# Reshaping an antibody interface with NPr

The target was the phosphocarrier protein NPr from Pseudomonadota.

Target sequence: MTPTKQKLKIVNIKGLHARASAKLVEVVESFDAEATVSHDGQSANADSIMGLLMLAASNGSIIEVETRGPDADALGHAIAALVADKFGEGD

Starting antibody Fv, numbered sequentially along each chain: VH: QVQLQQSGPRLVRPSQTLSLTCAISGDSITSSFVFWSWIRQSPSRGLEWLGRTRVSLKPRNDYAVSVKSRITVNPDTSRNQFTLQLNSVTPEDTALYYCARVAIYDYGFSFDYWGQGTLVTVSS VL: QSALTQPASVSGSPGQSITISCTGTSSDVGRLLAVSWYQQHPDKAPKVLLYDVSERPSGVSSRFSGSKSGNTASLTISGLQAEDQADYHCSSFLDVHRQVFGGGTKLTVL

Computed backbone of the complex, before any changes:
């Protein structure tokens, strides 16, 4: 399975804060795949709420998401959808 | 009402393993947007976070650097509880031990429910 | 040594306002985005007073308020009461392996 790599713009007002990070981890856990998220030269595995929070990706930030494993494509699409949906926040 | 009830021995000999249990009522150990943590308190160190667990499809534990070689936090979903194991204890591990729930908020975390505390003495 | 520094003690008279500071070290400047505060009476477990710097859980008196400027968070207690005599701890997340507490502040109500 080929890893996927994409850039996503953070569009929710609060950015990749603690609850948004928790939702991202929950999405990743539902797939047979892994993800790495990068921002401003720092990276975190999307199995860590605390690691994702430390990326400090605010509203308007561009994050890079790499997915790997059997479900890499499906996970990549699910992450893009979550980000586009503002992490389910009604901003 | 969320309540955390601690149990475990209060005296442990040096080089042995300290084991404590935290039983949860009024909430589930599998609840979203929480961690379950162990903290200890001593006059010389104040409040010291030891570790946390988050129970999900892919469970994750994080441990404080100072103890990570000796600590294990084990969730038990069937009993709705979690345990602390701290190996190879010394008298410097003497402390009042707490379990706590950690709520995840927009920007940070808080220890919003605490157990009653267990004073553990490590002595010959 | 804690990465969060609090004064060892503060005091005030009933009815006054007091403020307790919580300062990150210079290496942690700008990383203390969210601070929580805890009140601990003798022989009791800590109780959360504030989270996310200034948010109060249900049931916590509005006499407790919080703010942050730079790497210093502050807890303010207005209308000081005898029951406020306790230890106060700040806490923040620094990284995956470091959830830290300040050294604690003993508040005496005179």
């Amino acid at each position: 399975m080929t890893p996927t790599k994409q850039k996503l713009k953070i569009v929710n007002i609060k950015g990749l804060h603690a609850r948004a990070s928790a939702k991202l981890v929950e999405v990743v856990e539902s797939f047979d795949a892994e993800a790495t998220v990068s921002h401003d030269g720092q990276s975190a595995n999307a199995d860590s709420i605390m690691g994702l929070l430390m990326l400090a990706a605010s509203n308007g930030s561009i994050i890079e998401v790499e997915t790997r494993g059997p479900d890499a494509d499906a996970l990549g699409h699910a992450i893009a959808a979550l980000v586009a949906d503002k992490f389910g926040e009604g901003d | 009402q969320v309540q955390l009830q601690q149990s475990g021995p209060r005296l442990v000999r040096p080089s042995q393993t300290l084991s404590l249990t935290c039983a949860i009522s009024g909430d589930s150990i599998t609840s979203s947007f929480v961690f379950w943590s162990w903290i200890r308190q001593s006059p010389s160190r104040g409040l010291e976070w030891l570790g946390r667990t988050r129970v999900s499809l892919k469970p994750r534990n994080d441990y404080a650097v100072s103890v990570k070689s000796r600590i294990t936090v084990n969730p038990d979903t069937s009993r709705n509880q979690f345990t602390l194991q701290l190996n190879s204890v010394t008298p410097e591990d003497t402390a009042l031990y707490y379990c706590a729930r950690v709520a995840i908020y927009d920007y940070g975390f808080s220890f919003d429910y605490w157990g009653q505390g267990t004073l553990v003495t490590v002595s010959s | 040594q804690s990465a969060l520094t609090q004064p060892a003690s503060v005091s005030g008279s009933p009815g006054q306002s007091i403020t307790i500071s919580c300062t990150g070290t210079s290496s942690d400047v700008g990383r203390l985005l969210a601070v929580s505060w805890y009140q601990q009476h003798p022989d009791k477990a800590p109780k959360v007073l504030l989270y996310d710097v200034s948010e109060r859980p249900s049931g916590v008196s509005s006499r407790f308020s919080g703010s942050k400027s730079g790497n210093t968070a502050s807890l303010t207690i207005s209308g000081l009461q005898a029951e406020d005599q306790a230890d106060y701890h700040c806490s923040s997340f620094l990284d995956v392996h470091r959830q830290v507490f300040g050294g604690g502040t003993k508040l005496t109500v005179l």

All structures and binding outcomes here were predictions, with no experiment behind them.

## The heavy-chain H1 and H2 loops and light-chain L3

The first candidate carried heavy-chain S32N and light-chain Q99V, and its predicted affinity fell sharply. N32 kept serine's hydrogen bond to target E26, while V99 gave up only a glancing contact with target M50. Losses elsewhere, including heavy-chain R54 against target I49, may have mattered more. The starting design was retained.

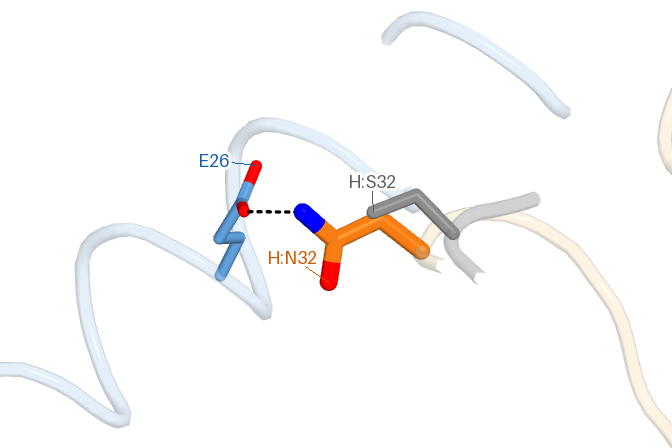
Heavy-chain S32N beside target E26, with the old side chain gray, the new one orange and the target blue. Each close-up shows one of several predicted models, with close polar atoms joined by dashes; the description keeps to bonds found in a majority of the models.

Following heavy-chain R60K and Y105L with light-chain V96E, the modelled complex was more stable. E96 still lay against target M50, and its carboxylate added a hydrogen bond to target S48 that valine's side chain could not make. L105 gained a backbone hydrogen bond with target R19. These bonds plausibly outweighed the loss of R60's salt bridge to target D47, and all three substitutions were carried forward.

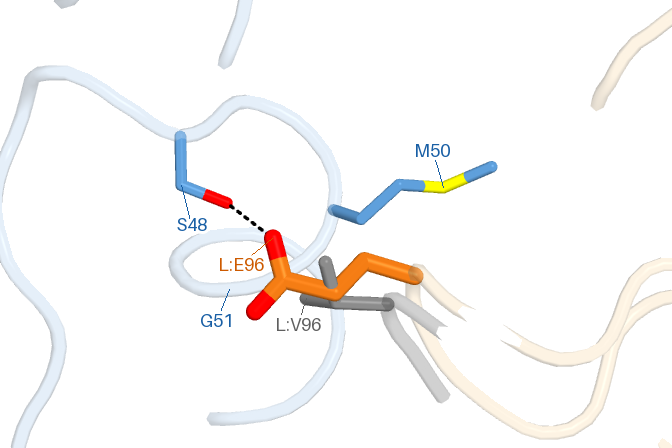
Light-chain V96E with target S48, M50 and G51.

Heavy-chain K58L with L105F was a predicted loss for binding against the best design so far. L58 spread across target V25, V28, E29 and D47 but could not donate lysine's hydrogen bond to the target F31 backbone. F105 lost the backbone bond to target R19. The added packing apparently did not compensate, and the pair was dropped.

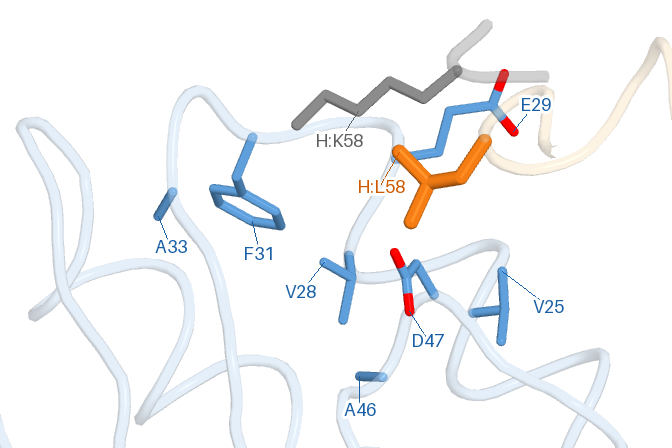
Heavy-chain K58L among target V25, V28, E29, F31 and D47.

For heavy-chain R54N and L57Q, the consequence was much weaker predicted binding. R54 had formed salt bridges with target E26 and E29 and rested on I49, whereas the short, neutral asparagine held no steady contact. Q57 merely grazed the target where leucine had met E29 and S30. Leaving this acidic patch without arginine probably hurt, and neither substitution was kept.

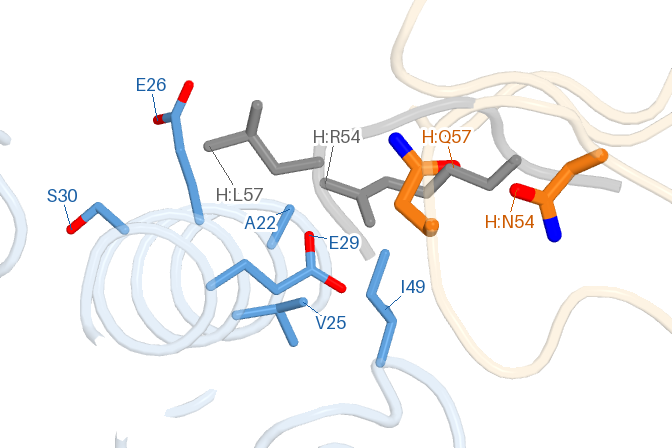
Heavy-chain R54N and L57Q near target E26, E29, S30 and I49.

## The target's methionine patch and the heavy-chain H3 loop

Light-chain L33V and F93I modified the binder next, and its predicted affinity rose. Position 33 shifted from target L53 to M54. I93 touched only target M50, where phenylalanine had also reached L53 and M54, and heavy-chain F35 gained contact with M50. Smaller aliphatic side chains may have let this hydrophobic patch seat better. This became the best design so far.

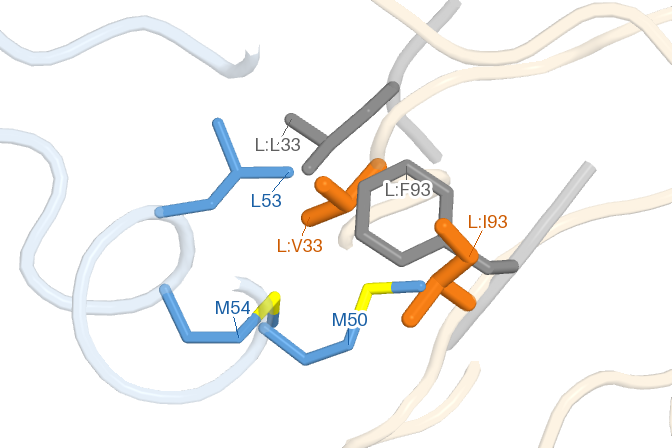
Light-chain F93I and L33V with target M50, L53 and M54.

After heavy-chain L105Y and D106T with light-chain R31M, the modelled complex was far less stable. Y105 preserved the backbone bond to target R19. T106 gained backbone bonds but lost the salt bridge to target K14, and M31 lost arginine's hydrogen bond to the target M54 backbone. Either loss could have contributed, and the candidate was discarded.

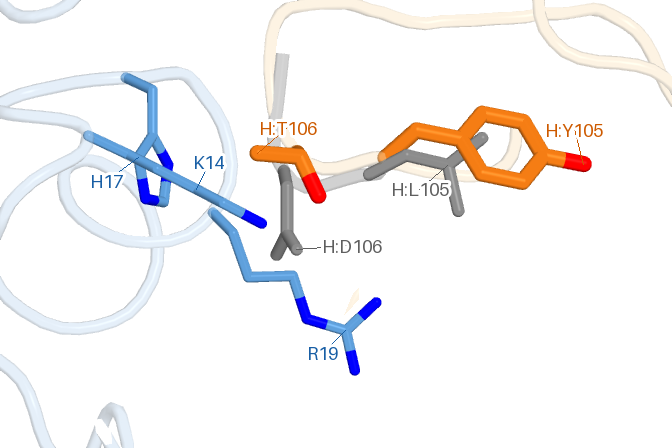
Heavy-chain D106T and L105Y near target K14, H17 and R19.

Light-chain R31G with I93H was a computed loss for binding. Glycine had no side chain to reach the target M54 backbone. H93 stayed against target M50, but heavy-chain F35 and R52 left it, suggesting that a polar ring suited this patch less well. Neither change was retained.

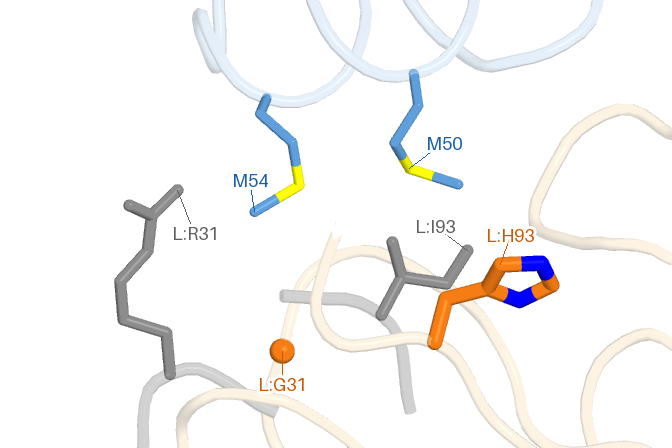
Light-chain I93H and R31G with target M50 and M54.

When heavy-chain F109W and light-chain E96H were tried, predicted binding worsened greatly. The bulkier W109 kept target M50 but exchanged A18 and L53 for I49. H96 left target M50 and bonded to S48 through its own backbone instead. Heavy-chain F33 also lost target R19 and K23, perhaps reflecting a wider shift. The pair was set aside.

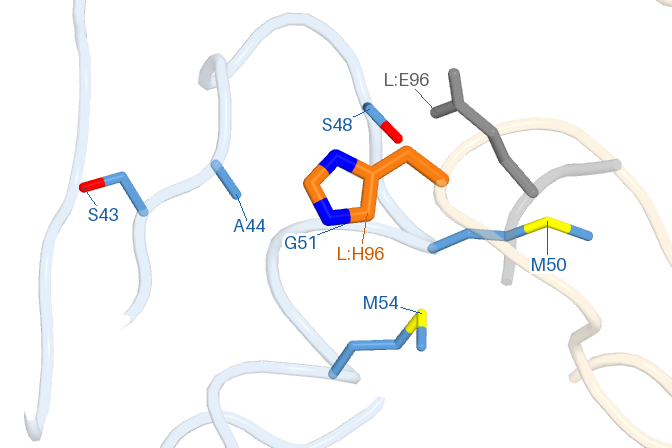
Light-chain E96H among target A44, S48, M50 and G51.

Another candidate introduced heavy-chain K60Y and D106N, and its predicted affinity dropped steeply. Y60 only brushed target D47, where lysine had offered a complementary charge. N106 stayed against target K14 and H17 but lost the salt bridge to the former and the backbone bond to the latter. The effects could not be separated, and both substitutions were dropped.

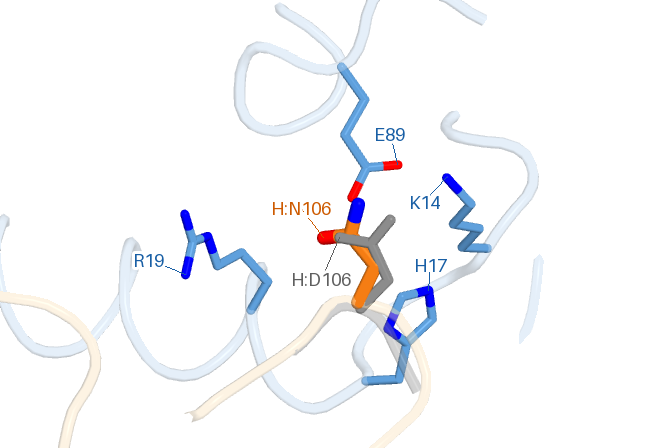
Heavy-chain D106N with target K14, H17, R19 and E89.

Following heavy-chain Y107S and light-chain A34Q, the complex was predicted to be more stable. S107 gave up tyrosine's contact with target K14 and only skimmed H17 and A18. Q34 just reached target L53, where alanine had made no steady contact. These faint contacts did not explain the gain. Both substitutions joined the best design so far.

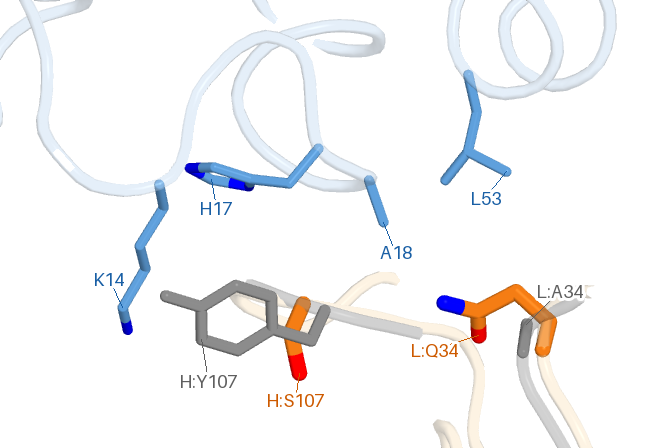
Heavy-chain Y107S and light-chain A34Q near target K14, H17, A18 and L53.

## Around the target helix from A18 to S30

Heavy-chain F33L with light-chain L94A was a loss for predicted binding. F33 had lain across target R19, A22, K23 and E26, whereas leucine scarcely reached A22. Position 94 grazed target M54 before and after, so the missing ring seemed the likelier cause. The pair was not kept.

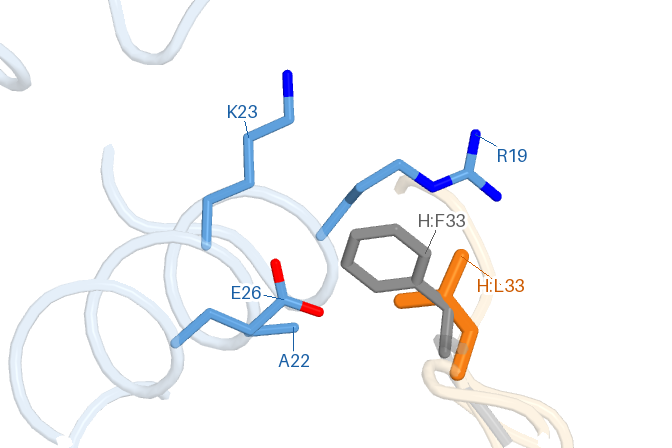
Heavy-chain F33L beside target R19, A22, K23 and E26.

With heavy-chain D106K and light-chain I93T and E96D, computed binding worsened. K106 replaced the salt bridge to target K14 with a like-charged contact, although it also reached E89. T93 and D96 kept their predecessors' partners. Charge reversal or a more polar neighbor for target M50 could have been responsible, and the candidate was dropped.

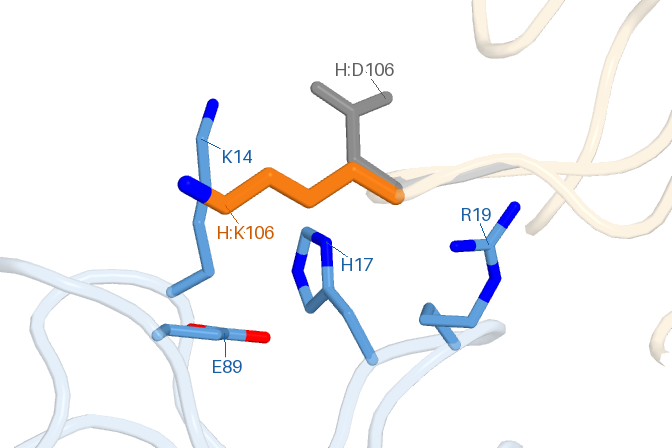
Heavy-chain D106K with target K14, H17, R19 and E89.

Heavy-chain R54F and K58R came with light-chain V33A, and predicted affinity fell sharply. F54 still covered target I49 but could not form the salt bridge to E29. R58 moved its hydrogen bond from the backbone of target F31 to that of E29, and light-chain A33 fell short of target M54. As with R54N, lost charge was a plausible cause. None was retained.

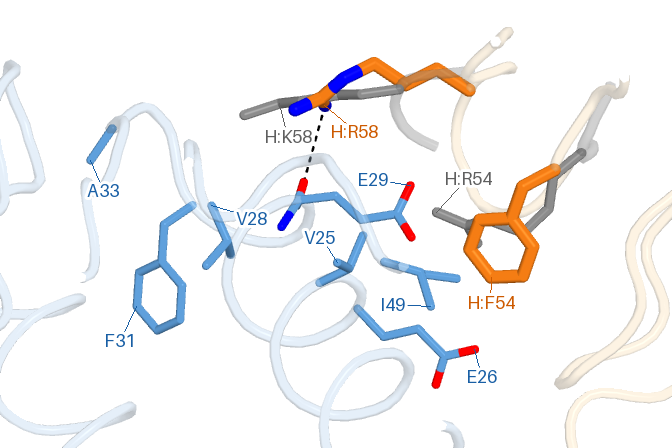
Heavy-chain K58R and R54F near target E26, E29, F31 and I49.

After heavy-chain R52M and L105E, the modelled complex was much less stable. M52 maintained contact with target M50, but E105 lost the backbone bond to target R19 and formed no salt bridge despite their opposite charges. Heavy-chain F109 also left target A18 and I49, suggesting a displaced H3 loop. The pair was discarded.

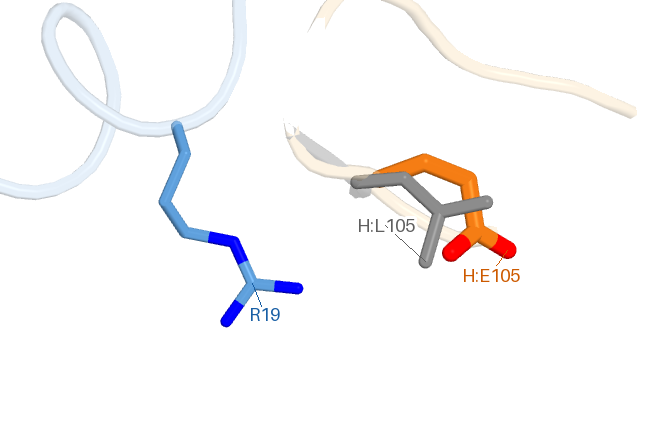
Heavy-chain L105E beside target R19.

Heavy-chain L57V and D106L with light-chain I93L were roughly binding-neutral in the prediction. V57 still met target E29. L106 lost the salt bridge but rested against target K14 and kept the backbone bond to R19, while L93 reached target M54 as well as M50. The salt bridge thus appeared dispensable in this combination. The best design so far stayed unchanged.

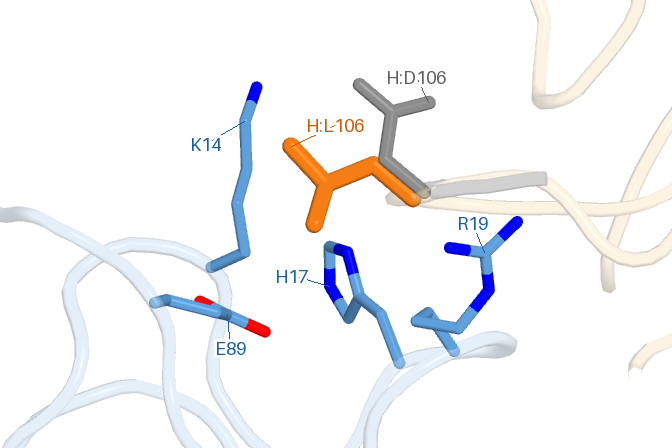
Heavy-chain D106L with target K14, H17, R19 and E89.

For heavy-chain F33L paired with light-chain V33Y, the result was weaker predicted binding. The tyrosine kept target M54 and added packing and a hydrogen bond to the L53 backbone. The leucine, however, retained only target R19 from phenylalanine's footprint, and heavy-chain I104 lost its backbone bond to that residue. The losses apparently dominated, and the pair was dropped.

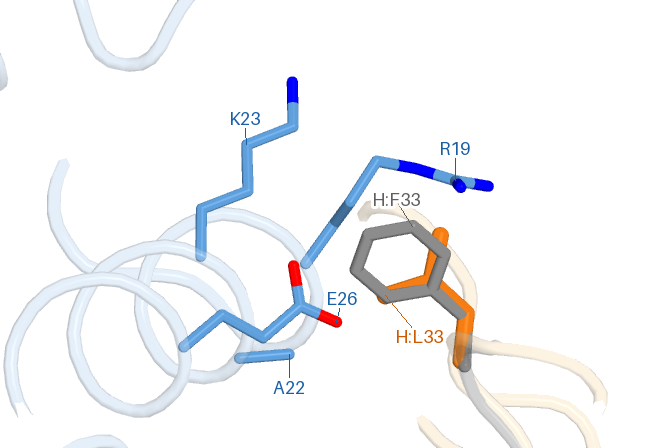
Heavy-chain F33L facing target R19, A22, K23 and E26.

Heavy-chain F33H and K58R were combined with light-chain D95I, and predicted affinity declined steeply. R58 traded its bond to target F31 for bonds to the V28 and A33 backbones and a salt bridge with E34. Position 95 still only brushed target M54. H33 lost all steady contact with the helix, suggesting that a smaller, polar ring could not replace phenylalanine. Nothing was carried forward.

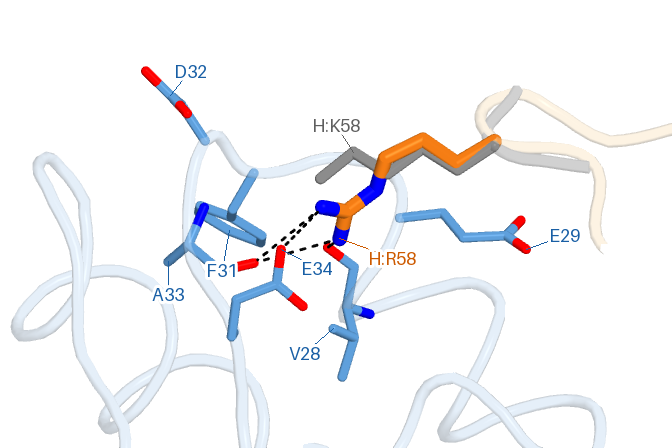
Heavy-chain K58R among target V28, E29, F31, A33 and E34.

Following heavy-chain F33Q and I104W, the computed complex was far less stable. Q33 had no lasting hold on the helix. W104 reached target I49 but lost A22 and the backbone bond to R19, and heavy-chain S56 and K58 lost their hydrogen bonds to target E29 and F31. Removing one ring and adding another may have shifted the loops, and the candidate was set aside.

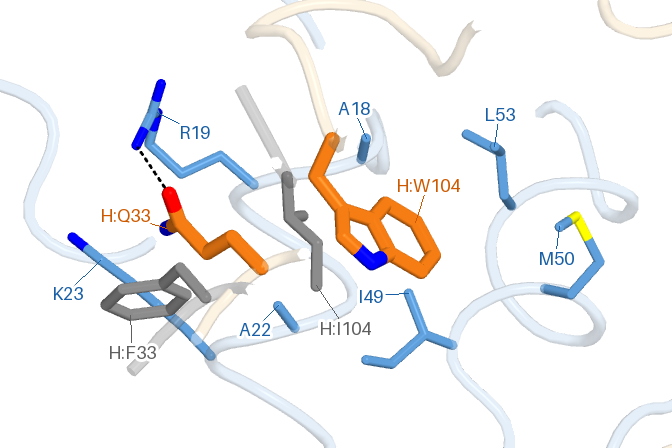
Heavy-chain I104W and F33Q near target A18, R19, A22, K23 and I49.

## The whole interface

The best design overall carried heavy-chain R60K, Y105L and Y107S with light-chain L33V, A34Q, F93I and V96E. It was predicted to bind far better than the start, with a confidently modelled interface.

Final sequence: VH: QVQLQQSGPRLVRPSQTLSLTCAISGDSITSSFVFWSWIRQSPSRGLEWLGRTRVSLKPKNDYAVSVKSRITVNPDTSRNQFTLQLNSVTPEDTALYYCARVAILDSGFSFDYWGQGTLVTVSS VL: QSALTQPASVSGSPGQSITISCTGTSSDVGRLVQVSWYQQHPDKAPKVLLYDVSERPSGVSSRFSGSKSGNTASLTISGLQAEDQADYHCSSILDEHRQVFGGGTKLTVL

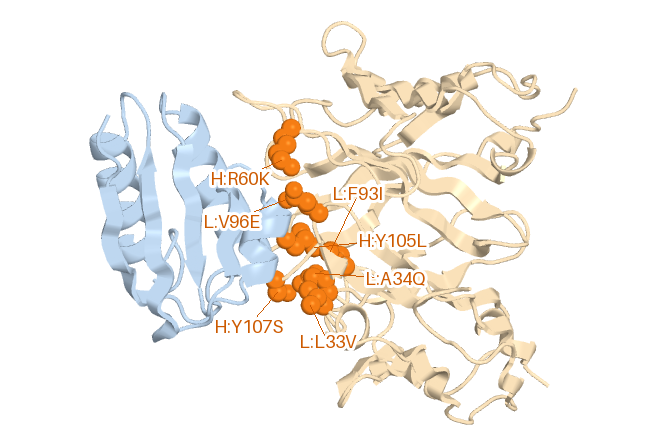
The final complex, with the target pale blue, the binder pale orange and side chains that differ from the start as orange spheres.

Because substitutions always came in groups, preferences at single positions remained inferences. Along the target helix, the predictions favored phenylalanine at heavy-chain 33, and arginine at 54 with serine at 56 and lysine at 58 around target E29. Aliphatic heavy-chain I104 and L105 supplied backbone bonds to target R19. Heavy-chain D106 paired with target K14, although leucine was tolerated in one combination.

Around target M50, L53 and M54, the predictions favored heavy-chain F35 and F109 alongside modest aliphatic side chains at light-chain 33 and 93, with glutamate at light-chain 96 reaching target S48. They disfavored combinations that replaced heavy-chain F33 or R54, put tryptophan at heavy-chain 104 or 109, or made light-chain 93 polar, even when new contacts appeared elsewhere.